# Substitutions in a minibinder against a Hint domain

The modelled binder covered a surface formed by the target's N-terminal segment, the helix after it, a tryptophan-bearing loop and an exposed strand. The target was a Hedgehog/Intein (Hint) domain-containing protein from Paracoccaceae, and the 63-residue binder comprised three strands and a helix. All structures were predicted and all binding outcomes inferred from them, with nothing measured.

Target sequence: MKSFDLPADEAAILNAVIADMSPVEAKPAPRASSRSAVEWGLPGICQRARVGTVFGDLPVEALRIRDELRTSNGTIARVQKIDTIHLDEEFLSLHPSALPVRIAANAFGAGKPAQEMLVSPQQEVSSEAHIAGRFVKAEQLQARVGALRASVHGATYYRFHCGEPVIIRVEGVWVRMSPW

Starting binder: RRRRLRLERFRDPDGDTIYYIAIERDDGTLVFLDAFRGEDGSDPEEIRQELLRRIRRFLALLR

Predicted complex (target, then binder):
């Protein structure tokens, strides 16, 4: 994660951003593709969805670094990083693949989820914690369980990890989280 | 008020990199402004110029 102060000179900002980019060995290749729609690539959970912590279920927007989450294996995993990502209407109109998936209450069975939840289309979810092949990205749910792409004018994704791959419970649904 | 320009990157399994350009608000929220895809094997200079073009457009809007 890299940050640059905006009051700084434009040239200094641009040079610092370029210097921070990892070099890629050049190959004869097509130009950077601005002609294809950007496919949204980040997971995340929208506000109000409750995460299973050691102290009970906590709305995802209330999670803090060092909060302890109950994992599918019965172990405790500590939150190490949280990004709160907001996509406004203009961004969503340019990149509609970023629109959240709405998962209806009980879509996976009673209490799964316990209430409607919105997630990134790239968020891996499952009704079962211990069947690895059951985890799918939320965008793949639309045809199977009545999950629908939400028509929203803005979306906020809470994206977090515990320093290692884990499976945690959110509204009774299992969610796979990996470090970035 | 202090605003910070943030650059986030995501490498997908095919080797492409998605570049996200965001502003960090005072509360830490990242407001995403733009995104573009860099195909695997792309000329790094072309990636740099695309990034600069988008950042310049944003900086012009602040004026």
């Amino acid at each position: 994660m890299k940050s640059f102060d905006l009051p700084a000179d434009e040239a200094a900002i641009l040079n610092a951003v370029i210097a921070d980019m990892s070099p890629v060995e050049a190959k004869p290749a097509p130009r950077a593709s601005s002609r294809s729609a950007v496919e949204w690539g980040l997971p995340g959970i929208c506000q109000r969805a409750r995460v299973g912590t050691v102290f009970g279920d906590l709305p995802v927007e209330a999670l803090r670094i060092r909060d302890e989450l109950r994992t599918s294996n019965g172990t405790i995993a500590r939150v190490q990083k949280i990004d709160t990502i907001h996509l406004d209407e203009e961004f969503l109109s340019l990149h509609p693949s970023a629109l959240p998936v709405r998962i209806a209450a009980n879509a996976f069975g009673a209490g799964k989820p316990a209430q409607e939840m919105l997630v990134s289309p790239q968020q891996e979810v499952s009704s079962e914690a211990h069947i690895a092949g059951r985890f799918v990205k939320a965008e793949q749910l639309q045809a199977r369980v009545g999950a629908l792409r939400a028509s929203v004018h803005g979306a906020t994704y809470y994206r977090f990890h515990c320093g290692e791959p884990v499976i945690i419970r959110v509204e009774g649904v299992w969610v796979r989280m990996s470090p970035w | 008020r202090r605003r910070r320009l943030r650059l986030e990157r995501f490498r997908d399994p095919d080797g492409d990199t998605i570049y996200y350009i965001a502003i960090e608000r005072d509360d830490g929220t990242l407001v995403f402004l733009d995104a573009f895809r860099g195909e695997d094997g792309s000329d790094p200079e072309e990636i740099r110029q695309e990034l600069l073009r988008r950042i310049r457009r944003f900086l012009a809007l602040l004026r």

Each variant was compared with its parent, the best design up to that point. Residues belong to the binder unless marked as the target's.

## 1. R37->E + L52->E

According to the structural model, R37->E + L52->E increased binding. Position 37, on the third strand, gave up a salt bridge with target E39 and only grazed target V38. In the helix, E52 kept the leucine's contact with target L14 but not with target I18. These losses did not explain the gain. The variant became the parent.

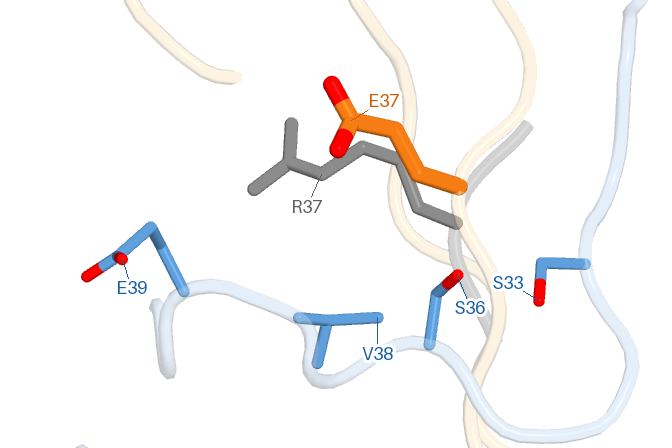
R37->E near target V38 and E39, with the old side chain gray, the new one orange and target residues blue. The close-ups each come from a single predicted structure, whose polar contacts are dashed; the text goes by what most predictions agree on, which may be fewer bonds.

## 2. Y20->V + L33->R

With Y20->V + L33->R, the binder was predicted to hold the target far less firmly. On the second strand, Y20 had lain against target W40 and L42 and hydrogen-bonded to the backbone of target G41, whereas L33 had only brushed target F91. No reliable pose emerged. Valine lacks the ring and hydroxyl, and arginine brings charge near a hydrophobic patch, so either could have been responsible.

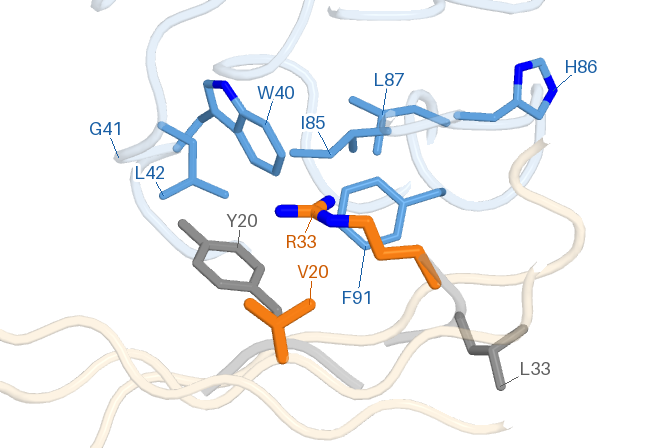
Y20->V + L33->R laid onto the parent's pose, near target W40, L42 and F91.

## 3. L5->M + A35->N

For L5->M + A35->N, the computed result was a large loss of binding. On the first strand, M5 barely reached target I13, against which leucine had packed. N35 kept alanine's contact with target V38, but traded target F91 for a hydrogen bond to target H95, and the pose shifted. The new bond may have been poor compensation for the lost nonpolar packing.

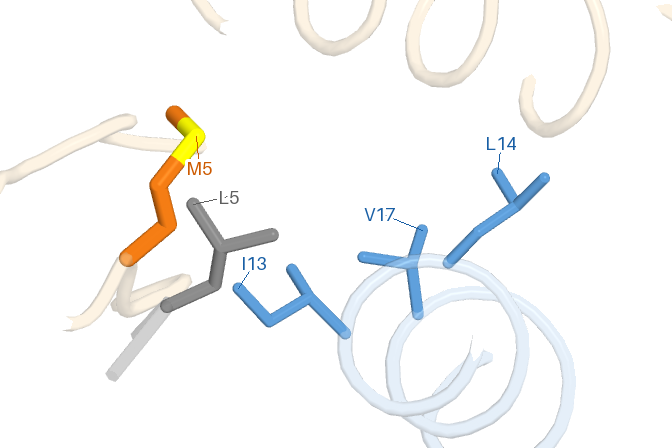
L5->M beside target I13, L14 and V17.

## 4. D34->K + E52->I

Given D34->K + E52->I, predicted binding dropped. On the third strand, D34 had lightly touched target F91 and H95, and lysine retained only the former. I52 met target L14 as glutamate had, so greater hydrophobicity brought no new partner. The binder moved and L59 left target E10, but no single cause was evident.

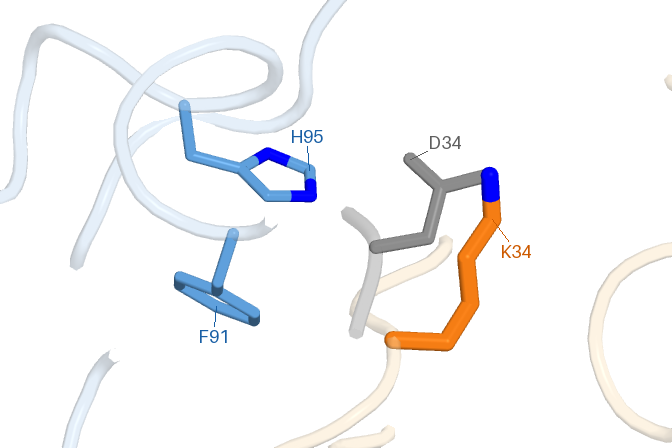
D34->K near target F91 and H95.

## 5. D34->Y + G38->Y

D34->Y + G38->Y was predicted to be detrimental to binding. Y34 hydrogen-bonded to the backbone of target S34. Y38, replacing a glycine with no steady contact, packed against target M21 and bonded to the backbone of target M21 and S22. However, the pose shifted, separating V31 from target H86 and L59 from target E10. The bulky rings may have made their contacts at the expense of the overall fit.

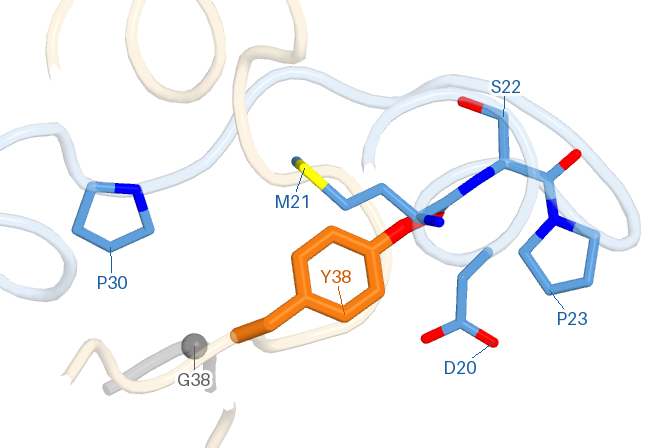
G38->Y near target M21 and S22.

## 6. R56->A + L61->D

In the model, R56->A + L61->D left binding essentially unaffected. Neither helix position had held a steady contact in the parent. A56 now met target F4, while D61 stayed clear of the interface, which probably made its charge tolerable. The parent was retained, as after every tie.

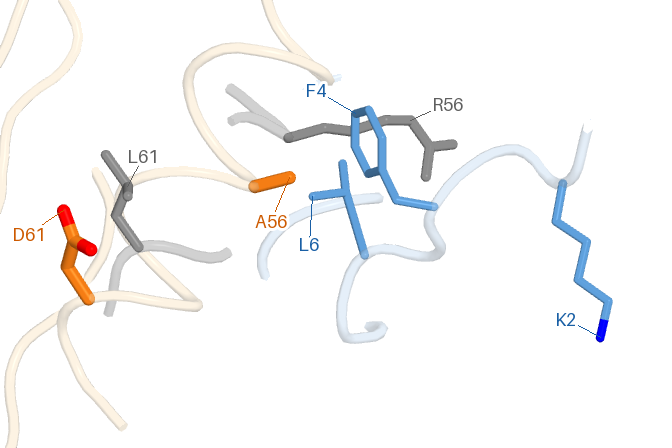
R56->A + L61->D, shown with target K2, F4 and L6.

## 7. R25->E + A60->L

With R25->E + A60->L, the modelled binder held the target about as firmly. The charge reversal on the second strand removed a marginal contact with target H86, and neither residue at helix position 60 engaged the target. Both sites appeared peripheral, although the pose shifted.

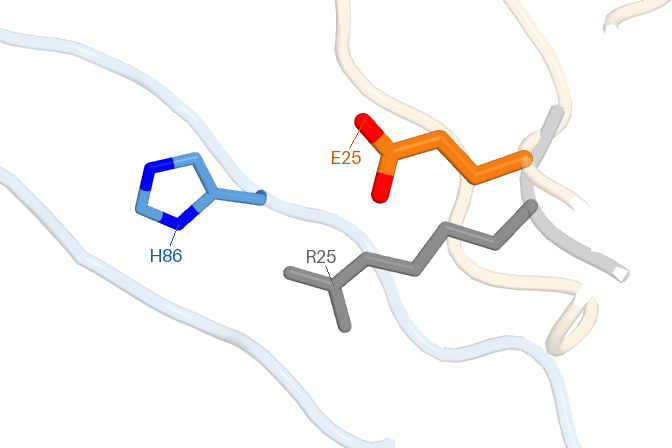
R25->E near target H86.

## 8. R3->K + L5->R

Predicted binding of R3->K + L5->R was on a par with the parent. In a shifted pose, K3 reached target D5 and P7, where arginine had made no steady contact. R5 rested against target I13 as leucine had, plausibly through the aliphatic part of its side chain.

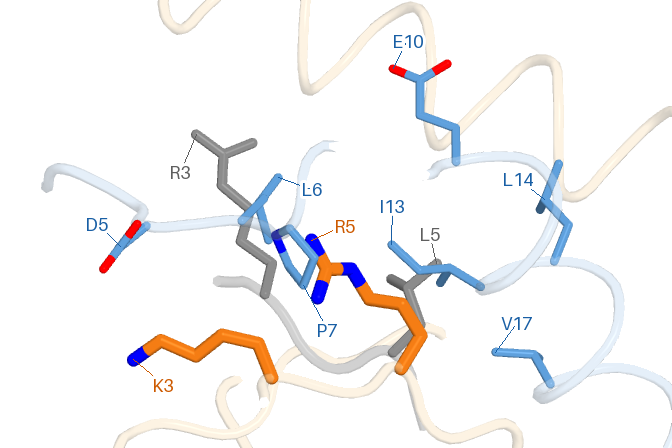
R3->K + L5->R near target D5, P7 and I13.

## 9. Y20->W + L30->Q

Computed binding fell sharply with Y20->W + L30->Q, and the binder could not be placed with confidence. L30 had packed against target D83 and paired its backbone with target T84 and H86, joining the third strand to the target's strand. Glutamine may have disturbed this pairing, or tryptophan, larger than tyrosine and without its hydroxyl, may have fitted poorly beside target W40 and G41.

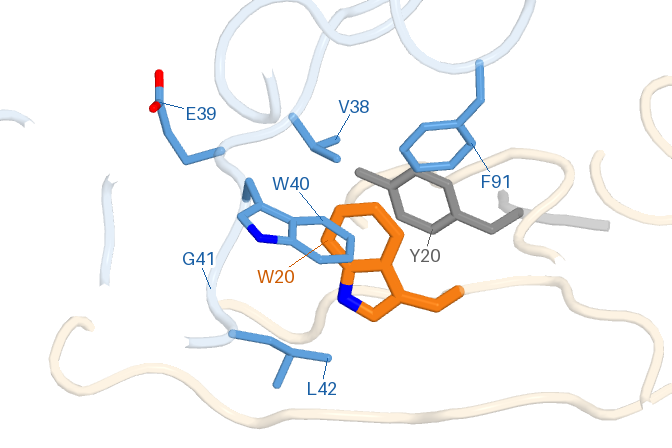
Y20->W near target W40, G41 and L42.

## 10. L30->V + F32->W

L30->V + F32->W was expected to be strongly detrimental to binding, and gave no dependable pose. F32 had sat among target W40, L42, I85, L87 and F91, with its backbone bonded to target H86. An indole may have overfilled this hydrophobic pocket, although the shorter, branched V30 could also have upset the adjoining strand pairing.

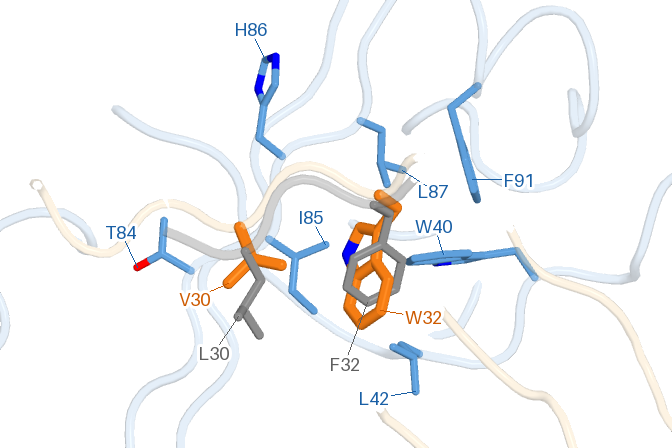
L30->V + F32->W laid onto the parent's pose, near target W40, I85, H86 and F91.

## 11. R9->M + V31->N + D40->G + L59->V

The model indicated little change in binding for R9->M + V31->N + D40->G + L59->V. Positions 9 and 40 lost faint contacts, with target M21 and S22 and with target K27, respectively. N31 loosened the packing on target H86, and V59 only skimmed target L6, where leucine had met target L6 and E10. These contacts seemed dispensable.

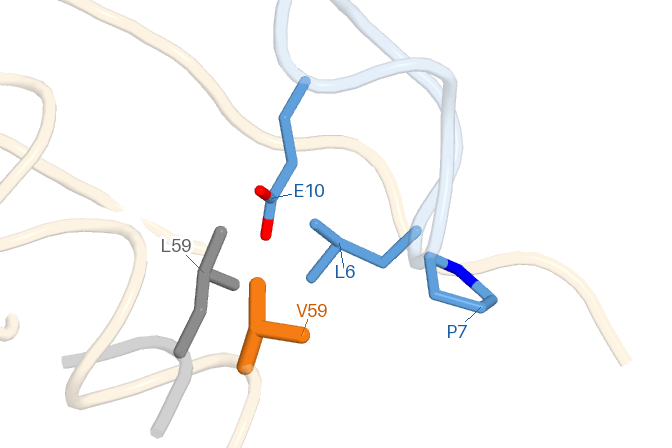
L59->V near target L6, P7 and E10.

## 12. L7->I + I18->V + V31->T + A60->P

With L7->I + I18->V + V31->T + A60->P, the predicted hold on the target was about as firm. The pose shifted and position 7 lost target V17, while the smaller V18 still reached target V38. T31 scarcely met target H86, and P60 remained off the interface. Proline tends to break helices, but was perhaps tolerated so near the C-terminus.

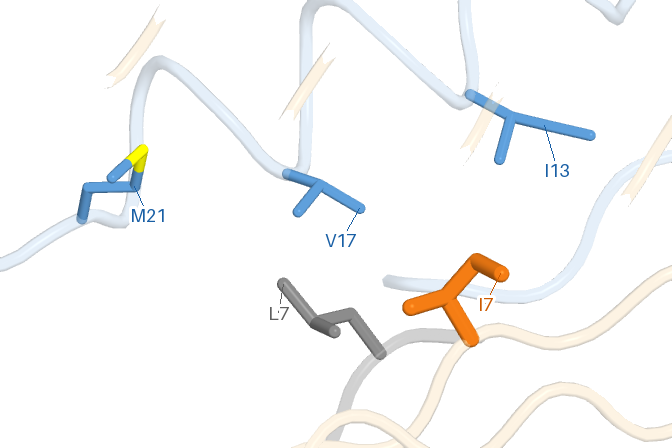
L7->I near target I13, V17 and M21.

## 13. A35->G + D43->A

For A35->G + D43->A, the computed result was parity with the parent. Removing the methyl group at position 35 ended close packing on target V38 and F91, and loop residue 43 lost a slight contact with target K27. New hydrogen bonds, from Y20 to the backbone of target E39 and from D34 to target H95, may have compensated.

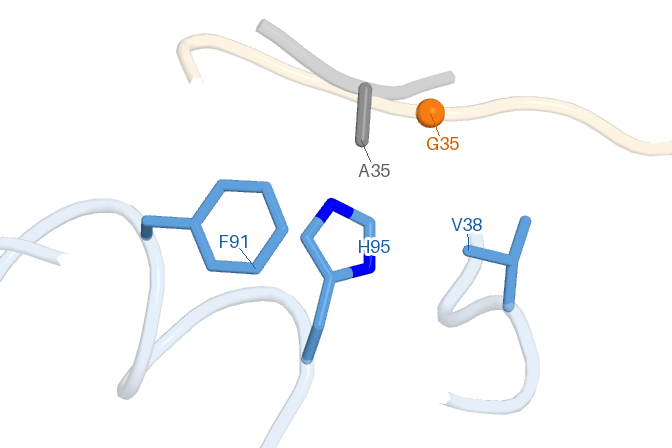
A35->G near target V38, F91 and H95.

## 14. F10->Y + L33->M + S42->A + L59->V

Given F10->Y + L33->M + S42->A + L59->V, predicted binding rose. On the first strand, Y10 preserved the ring's packing on target G41 and L42, and M33 remained at the fringe of target F91. A42 shed glancing contacts around target V24 to P30, and V59 withdrew from target E10. Elsewhere, E8 gained a salt bridge with target R159 and L30 met target I85, which may have helped. No substitution could be credited alone, and all were carried forward.

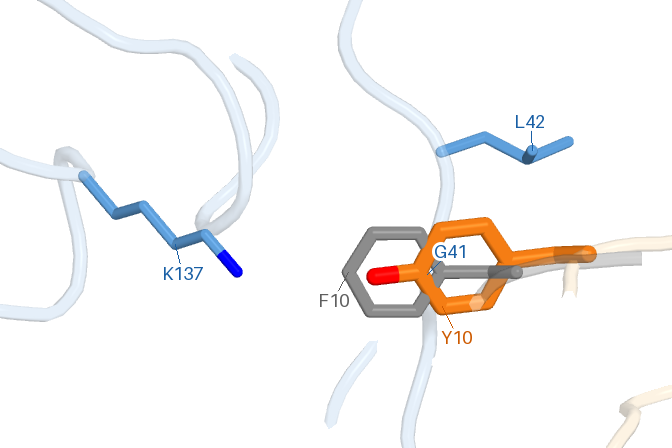
F10->Y beside target G41 and L42.

## 15. R4->W + F32->E + D40->E + E52->M

R4->W + F32->E + D40->E + E52->M was predicted to be highly detrimental to binding, leaving no credible pose. In the parent, R4 had hydrogen-bonded to target S3 and lain against target F4, E52 had met target L14, and D40 had lacked a steady partner. The likeliest cause, though not isolated, was placing a carboxylate in the hydrophobic pocket occupied by F32.

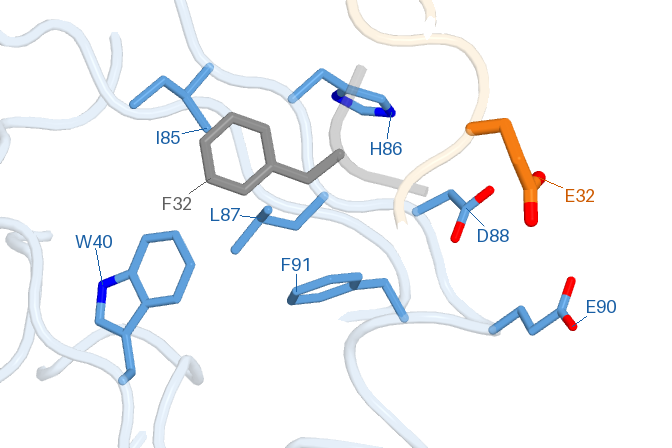
F32->E laid onto the parent's pose, near target W40, I85, L87 and F91.

## 16. L7->I + Y10->H

According to the model, L7->I + Y10->H increased binding. I7 added target L14 to leucine's contacts with target I13 and V17. H10 kept the packing on target G41 and L42 and added a hydrogen bond to the backbone of target G41. The pose shifted, releasing backbone bonds from positions 7 and 5 to target K2 and F4, respectively. L7->I had brought no gain in variant 12, so the benefit may have come from histidine or from the combination. This variant became the parent.

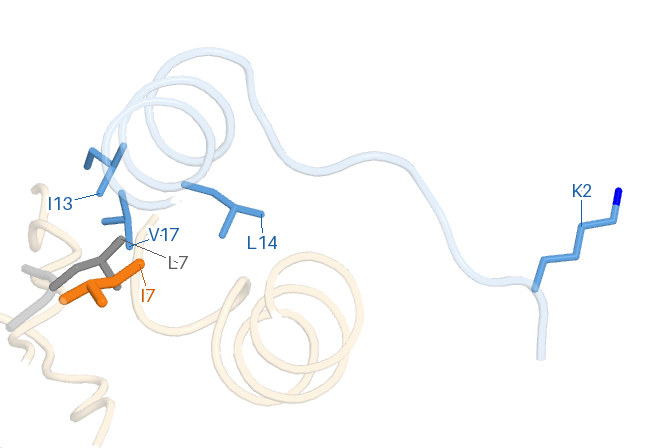
L7->I beside target I13, L14 and V17.

## 17. I47->V + R54->I

With I47->V + R54->I, the binder was predicted to hold the target less firmly. In the helix, the shorter V47 kept target M21 but lost target I18, and position 54 lost a faint contact with target S34. The pose shifted and I7 left target L14, although backbone bonds to target F4 and L6 returned. Poorer coverage of the target's helix was a plausible cause.

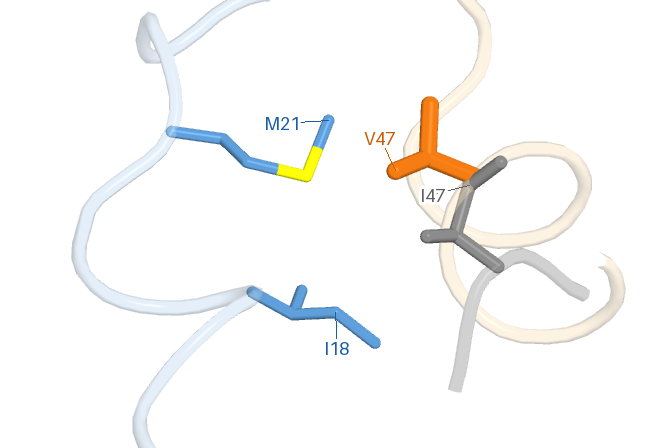
I47->V beside target I18 and M21.

## 18. F32->A + I55->M

For F32->A + I55->M, the computed result was a large loss of binding, with no trustworthy pose. I55 had only brushed target L6, whereas alanine at position 32 would have left the pocket between target W40 and F91 largely empty. Loss of the ring was therefore the more probable cause.

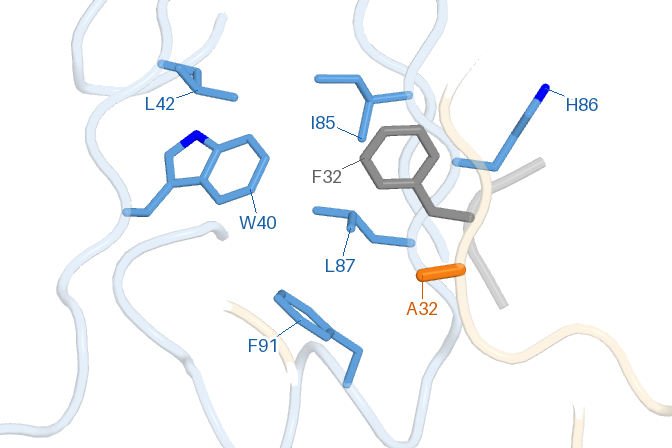
F32->A near target W40, L42, I85, L87 and F91.

## Final design and target preferences

The best design was variant 16, which carried L7->I + F10->H + L33->M + R37->E + S42->A + L52->E + L59->V relative to the start. Its predicted binding was far better than the starting binder's, and its interface was modelled with confidence.

Final binder: RRRRLRIERHRDPDGDTIYYIAIERDDGTLVFMDAFEGEDGADPEEIRQELERRIRRFVALLR

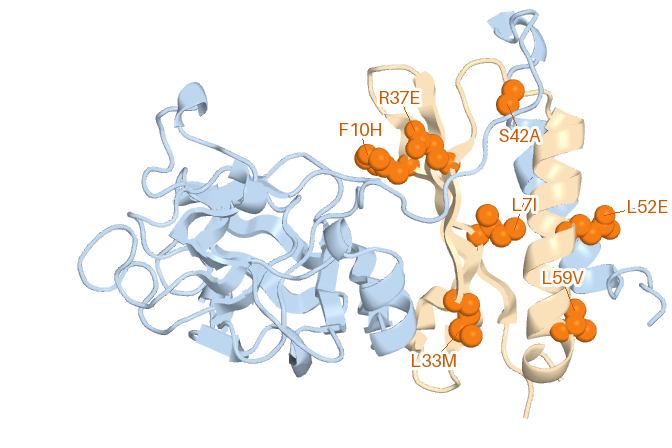
The final complex, with the target pale blue, the binder pale orange and side chains that differ from the start as orange spheres.

The predictions favored phenylalanine at position 32, in the pocket of target W40, L42, I85, L87 and F91. They also favored tyrosine at 20, bonded to the backbone of target G41, and leucine at 30, where the binder paired with the target's strand. Every variant altering these positions lost its confident pose, although each carried other substitutions too.

Around this core, the best model placed a hydrogen-bonding ring, H10, at target G41, and aliphatic I7 and I47 along the target's helix from I13 to M21. A small residue suited position 35. Salt bridges joined E8, R9 and E37 to target R159, D20 and R35, respectively, though none was tested alone. Positions 25, 31, 60 and 61 were permissive.

The predictions argued against resizing or charging the pocket residue, shortening I47, and replacing D34 with lysine or tyrosine. Extra contacts from bulky residues at the rim did not in themselves improve predicted binding.